# Reviewing a minibinder against a phage integrase SAM-like domain

The binder covers a largely helical face of the N-terminal SAM-like domain of a phage integrase protein from Cytophagales. Nonpolar and aromatic side chains lie among charged ones here, with loop backbone available for hydrogen bonds.

Target: MKSVADLRKIMEVKCYSESTIVTYCSFISKIERELDLPVSRLSETDLHSYVYSQIHSKKISGSTQKQLVNAPKLYFSEVEGVETNP

Starting binder, 93 residues: SSEFLFDLLPFLLRILIRRTAKKIKNEKDEKKREEIIKKARKTLKYLLKFFSKKDRKKFKKFIKKLLKETKNAGVKKFLKIMRKEIEEFEKKN

Here is the predicted structure of the unmutated complex.
Amino acid sequence: MKSVADLRKIMEVKCYSESTIVTYCSFISKIERELDLPVSRLSETDLHSYVYSQIHSKKISGSTQKQLVNAPKLYFSEVEGVETNP
Amino acid sequence: SSEFLFDLLPFLLRILIRRTAKKIKNEKDEKKREEIIKKARKTLKYLLKFFSKKDRKKFKKFIKKLLKETKNAGVKKFLKIMRKEIEEFEKKN
């Protein structure tokens, strides 16, 4: 089963800074805790509704909004192999 | 802001296509493949509610490209069903 640990390993191989790795993995772990689901079992609907509600029901910084979207995108692209935009 | 959420939507569709195509390729039972497609249709209907006209146009172009590249008959059937779902959504809205 693929997990946040797989993302960390790939980010280490690609020489991301430790602070960047911790930040990205922490955002995914936060989503996992709040939805009570491992990232590999998140549906597209779960992810959309979660991010939508965070952006629209809370005043969060642009930086936080960016990472809330980019951390899952990195997991799915690097760990699950989902093609990013050309 | 809404910019980041709009960027997420096309990516969610790429996740849907990849996961569903993988499940179809790995499933020998036609009835189970039909259930996989039915579940993917439900997810697509949800996501379409948030798509702009521009996003729908881009997604239709992406499906057209995938149809030309895909050789697996089950995956082709799935992609045609997704295209039809988008067209039906556009007729209602």

The binder's first helix runs along this face, from target Q65 and K66, past V69, H48 and F76, to E44 and E80. Binder Y46 and F50, on the second helix, meet target H48. Nothing here is measured in a lab: structures and outcomes alike are computed. Each mutant is built on the running best and compared with it, and every replacement is in the binder.

## L5→R, R19→K and T43→R

The predicted effect of L5→R, R19→K and T43→R on binding is a large reduction. Arginine at position 5 gives up leucine's packing on target Y52. K19 still hydrogen-bonds to the backbone of target S40 and L42 and pairs with E80, but loses the salt bridge to E44, which binder R43 picks up. Placing a charge at a nonpolar contact is a plausible cost, though it is not tested alone.

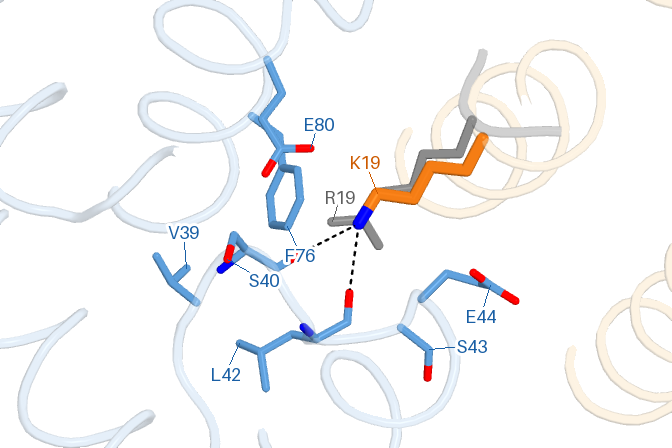
R19→K near target S40, L42, E44 and E80, with the old side chain gray, the new one orange and target residues blue. Only one of the repeated predictions is pictured each time, with dashes for its possible hydrogen bonds; the discussion ignores those that don't recur across predictions.

## R18→H and R19→T

For R18→H with R19→T, the call is worse predicted binding. H18 keeps the hydrogen bond to the target's E80 backbone and the packing on V82, but lets go of G81. T19 only grazes target E44. Short and uncharged, threonine reproduces neither arginine's salt bridges nor its backbone hydrogen bonds, making it the likelier liability.

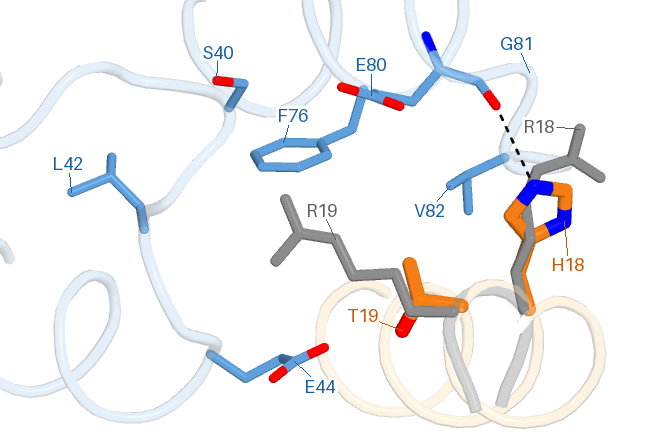
R18→H and R19→T beside target S40, L42, E44, E80, G81 and V82.

## L5→I and R14→Y

For this binder, L5→I with R14→Y is predicted to hinder binding. I5 extends its packing from target Y52 to H48, V51 and I55. On the same helix, Y14 trades a salt bridge with target E83 for contact with T84, and binder R18 loses its hydrogen bonds to the target backbone. These polar losses may outweigh the extra packing.

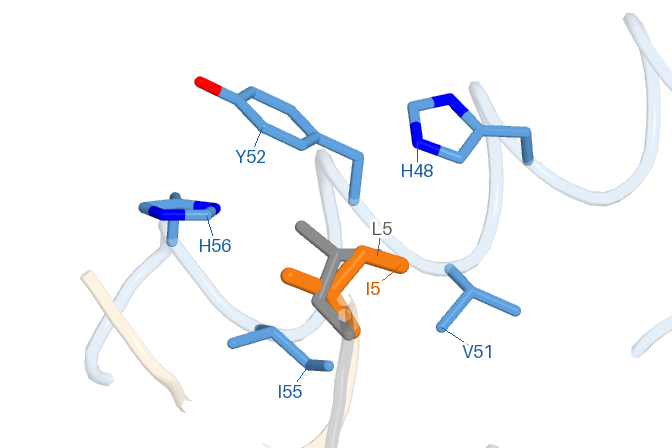
L5→I among target H48, V51, Y52, I55 and H56.

## L5→F and L16→I

L5→F with L16→I probably makes a much worse binder. The original leucines rest against target Y52 and E44, respectively. The mutant has no reliable predicted placement, so its contacts cannot explain the result. Both replacements are hydrophobic, which suggests that shape matters at one or both sites.

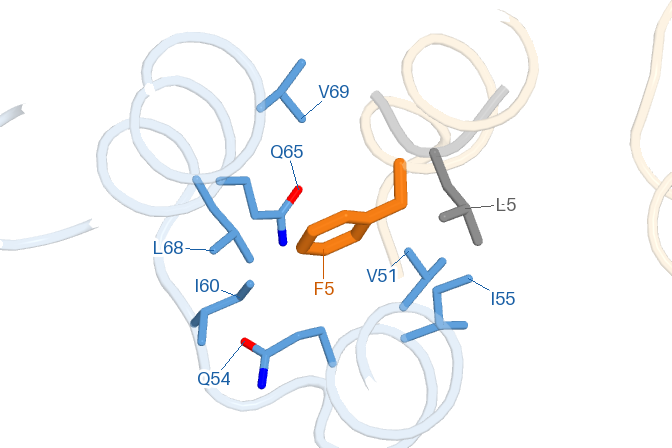
L5→F with target V51, I55, Q65 and V69 nearby.

## L16→F and R18→P

According to the prediction, L16→F with R18→P sharply decreases binding. Again no trustworthy arrangement of the complex emerges. Proline cannot supply arginine's hydrogen bonds to the backbone of target E80 and G81, and it tends to disrupt helices, but the ring introduced beside target E44 could also be responsible.

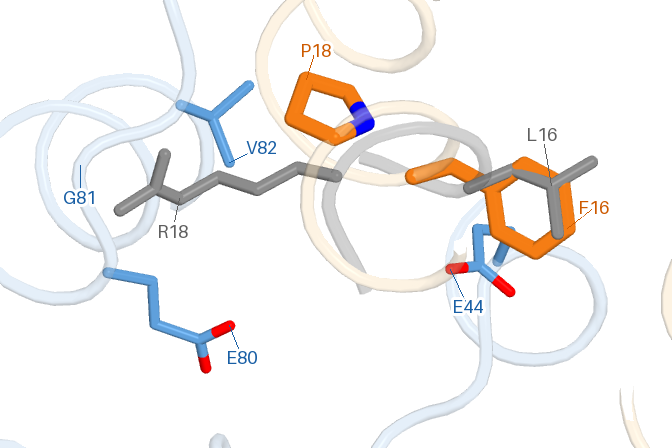
L16→F and R18→P, laid onto the earlier design's pose, near target E44, E80, G81 and V82.

## L16→F

Think of L16→F alone as a large downgrade to predicted binding. Phenylalanine still lies against target E44, yet binder L9 leaves target H48, binder F11 leaves V82, and binder R18 loses its bond to the E80 backbone. The bulkier ring may shift how the whole helix sits. This replacement is costly even without the proline.

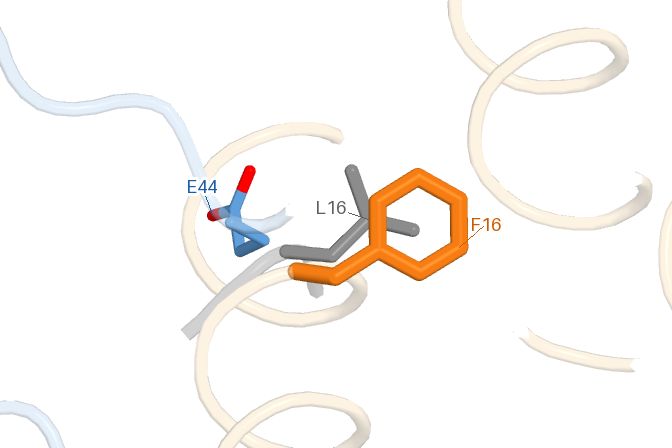
L16→F next to target E44.

## K58→M

The predicted effect of K58→M is neutral. On the third helix, lysine has no lasting contact with the target, while methionine reaches P86 at the end of the target chain. This peripheral touch seems to add little, and the starting design remains the running best.

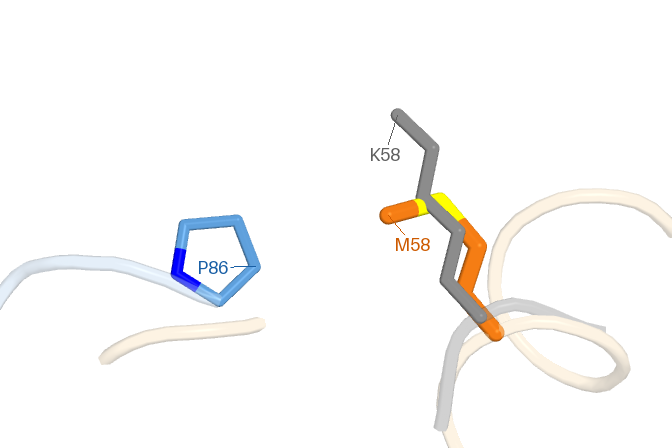
K58→M beside target P86.

## F4→V, D7→N and Y46→R

F4→V, D7→N and Y46→R together are called worse for predicted binding. V4 keeps target Q65 and V69 and reaches I55, but leaves K66. N7 loses aspartate's faint contact with target K73. R46 stays on target T45 but gives up tyrosine's packing and hydrogen bond with H48. Losing either aromatic ring could account for the decline.

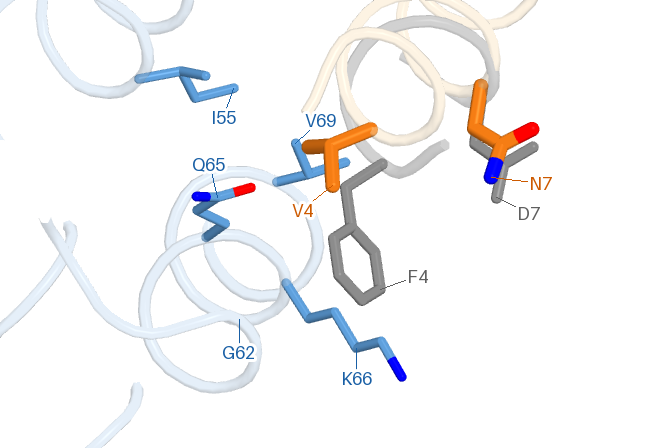
F4→V among target I55, G62, Q65, K66 and V69.

## A21→R

For this binder, A21→R is predicted to help binding, and the mutant becomes the running best. Neither side chain at this first-helix position holds a contact with the target, so the contacts do not explain the gain. Longer-range attraction to the target's acidic residues is only a possibility.

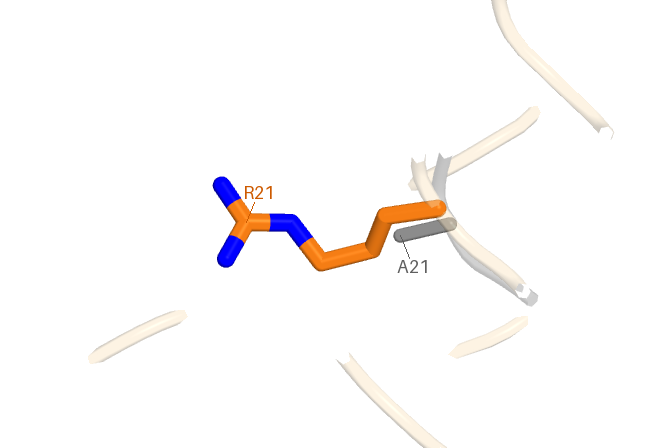
A21→R, with no target residue close enough to be drawn.

## P10→T and I15→L

P10→T with I15→L probably makes a better binder, and both join R21 in the running best. Position 10 makes no steady target contact, and L15 meets target E44, F76 and V82 just as isoleucine does. Elsewhere, binder L5 gains packing on target V51 and I55, and binder D7 forms a salt bridge with K73. Removing a proline and using the more helix-friendly leucine may both help seat the helix, but their effects are not separated.

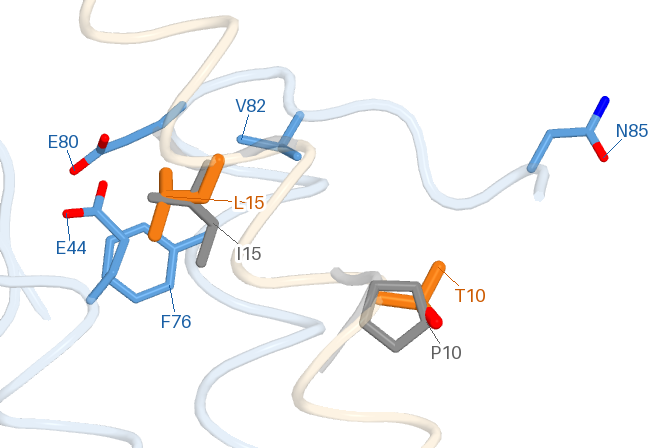
P10→T and I15→L, with target E44, F76 and V82 nearby.

## L5→G and L12→F

According to the prediction, L5→G with L12→F greatly decreases binding. Glycine has no side chain to cover target V51, Y52 and I55, and it can loosen a helix. F12 keeps target H48 but exchanges E44 for L47. The emptied hydrophobic patch is a likely cost, and the larger ring may add to it.

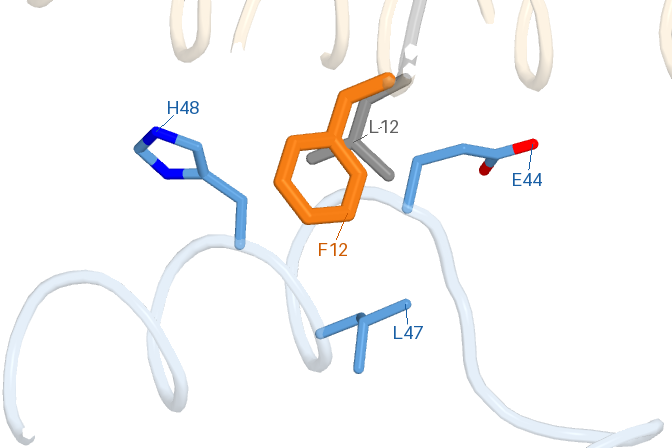
L12→F against target E44, L47 and H48.

## K58→M on the R21, T10, L15 background

Think of K58→M as a neutral replacement for predicted binding here too. This time neither lysine nor methionine stays in contact with the target, consistent with a position outside the working interface. K58 is retained.

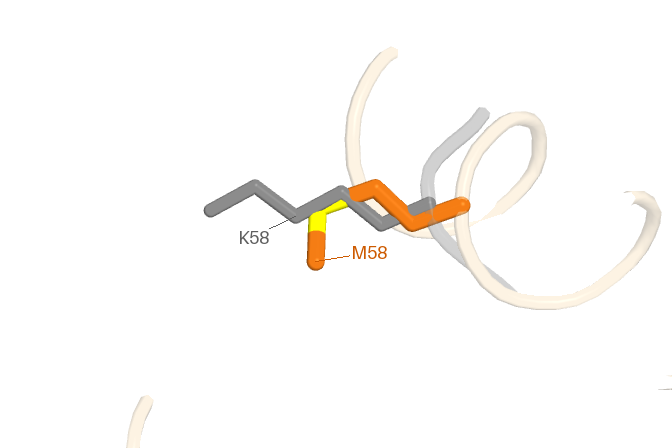
K58→M, with no target residue near enough to show.

## L13→F and R18→H

The predicted effect of L13→F with R18→H is neutral, so neither is adopted. Position 13 stays clear of the target. H18 packs on target G81 and V82 and bonds to the E80 backbone, losing the hydrogen bond to G81. Binder R19 also loses its salt bridge to target E44. Histidine appears to cover most of arginine's role at this loop.

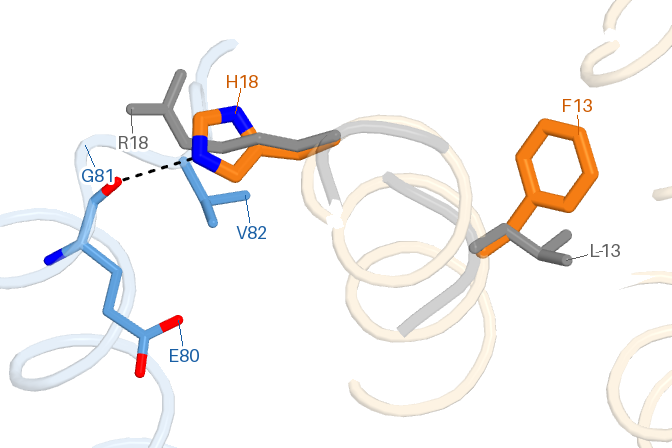
L13→F and R18→H, with target E80, G81 and V82.

## D7→E and R18→H

For D7→E with R18→H, the call is no real difference in predicted binding, and the running best stands. The longer glutamate merely brushes target V69, N70 and K73, giving up aspartate's salt bridge to K73. H18 sits as in the previous mutant, and binder R19 again loses its bridge to target E44. Neither bridge looks indispensable on this background.

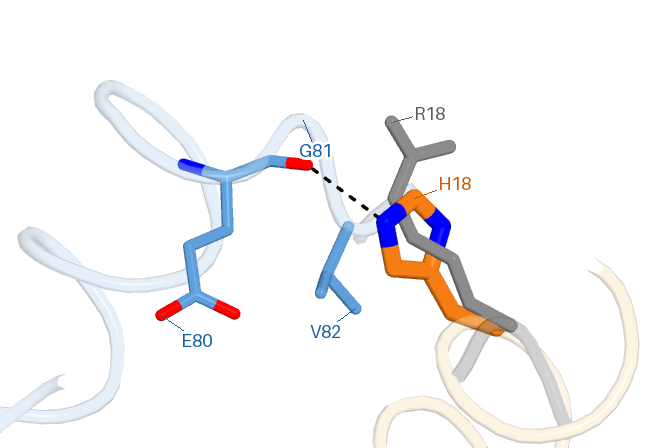
R18→H at target E80, G81 and V82.

## F4→E, L15→I and T43→I

For this binder, F4→E, L15→I and T43→I together are predicted to hinder binding. E4 touches target K66 and V69 but no longer packs on Q65, and it forms no salt bridge with the lysine. I15 keeps leucine's partners, while I43 settles against target E44, whose bridge to binder R19 disappears. Trading a ring for a charge and undoing L15 are both plausible costs.

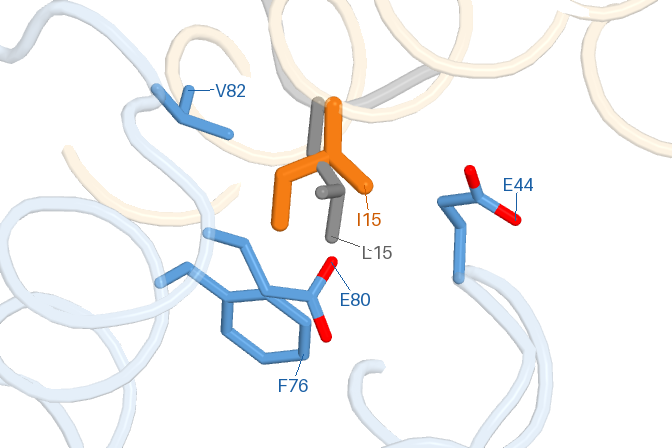
L15→I near target E44, F76, E80 and V82.

## R18→H, F51→S and F59→N

R18→H, F51→S and F59→N probably make a better binder, and all are carried into the running best. H18 again holds the target's E80 backbone and packs on G81 and V82. Binder positions 51, in a loop, and 59, on the third helix, make no steady target contact before or after. Since R18→H appears earlier in neutral mutants, the polar replacements may contribute indirectly, but the contacts do not explain the gain.

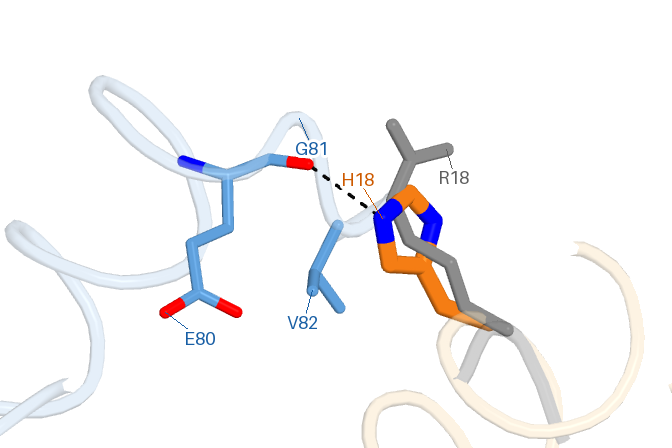
R18→H alongside target E80, G81 and V82.

## L5→Q

According to the prediction, L5→Q decreases binding. Glutamine loses leucine's packing on target V51, Y52 and I55, while binder F50 also leaves Y52 and binder L12 leaves E44. This single replacement gives the clearest evidence on position 5: a polar amide seems poorly suited to this nonpolar patch.

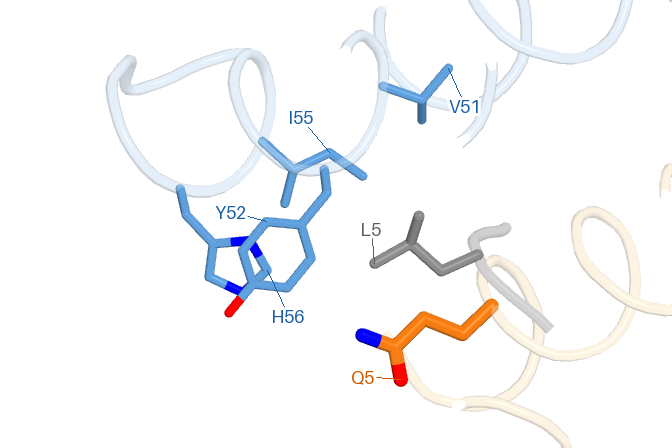
L5→Q facing target V51, Y52, I55 and H56.

## S2→N, L8→F and K39→R

Think of S2→N, L8→F and K39→R as a neutral set for predicted binding, and none is kept. F8 adds target L47, P72 and K73 to leucine's contacts with V51 and V69. N2 gives up serine's packing on target I55 and hydrogen bond to Q65, and position 39 stays off the target. The ring seems to fit, though gains and losses may cancel.

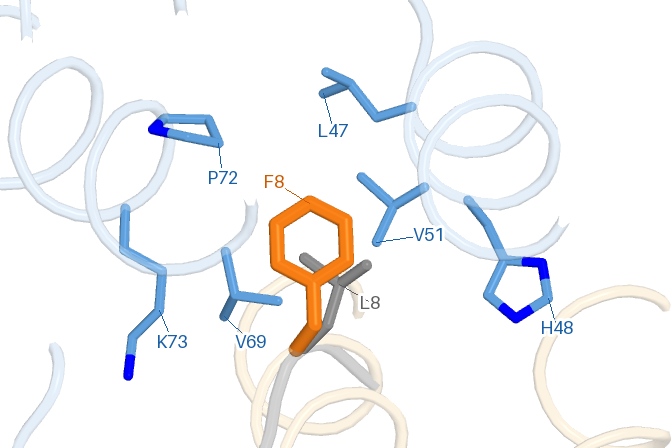
L8→F among target L47, H48, V51, V69, P72 and K73.

## The final design

The best design overall carries P10→T, I15→L, R18→H, A21→R, F51→S and F59→N. Its modelled interface is confident, and it is predicted to bind far better than the start.

Final binder: SSEFLFDLLTFLLRLLIHRTRKKIKNEKDEKKREEIIKKARKTLKYLLKFSSKKDRKKNKKFIKKLLKETKNAGVKKFLKIMRKEIEEFEKKN

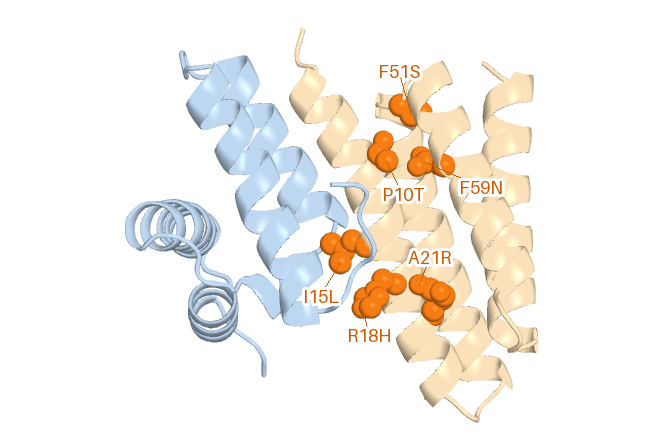
The final complex, target pale blue and binder pale orange, with side chains that differ from the start as orange spheres.

## What this target wants from a binder

The predictions favor a first helix with a hydrophobic face: binder L5 on target V51, Y52 and I55, L8 on V51 and V69, L9 and L12 on H48, F11 on K73, F76 and V82, and L15 and L16 against E44. They favor leucine most clearly at binder positions 5 and 16, where glutamine and phenylalanine, respectively, are each costly alone. Position 8 appears to have room for a ring.

Around that face, the favored design has aromatic binder residues F4 on target Q65 and K66, and Y46 and F50 on H48. Binder R19 engages target E44, E80 and the backbone of S40 and L42, while either arginine or histidine at position 18 can bond to the E80 backbone. Mutants that replace F4, R19 or Y46 fare worse in prediction, though always with other replacements present.

The predictions also favor arginine at binder position 21, T10 together with L15, and S51 and N59 together with H18, although most of these residues make no steady target contact. They argue against a polar or missing side chain at position 5, extra bulk at 16 and, less directly, proline in the binding helix.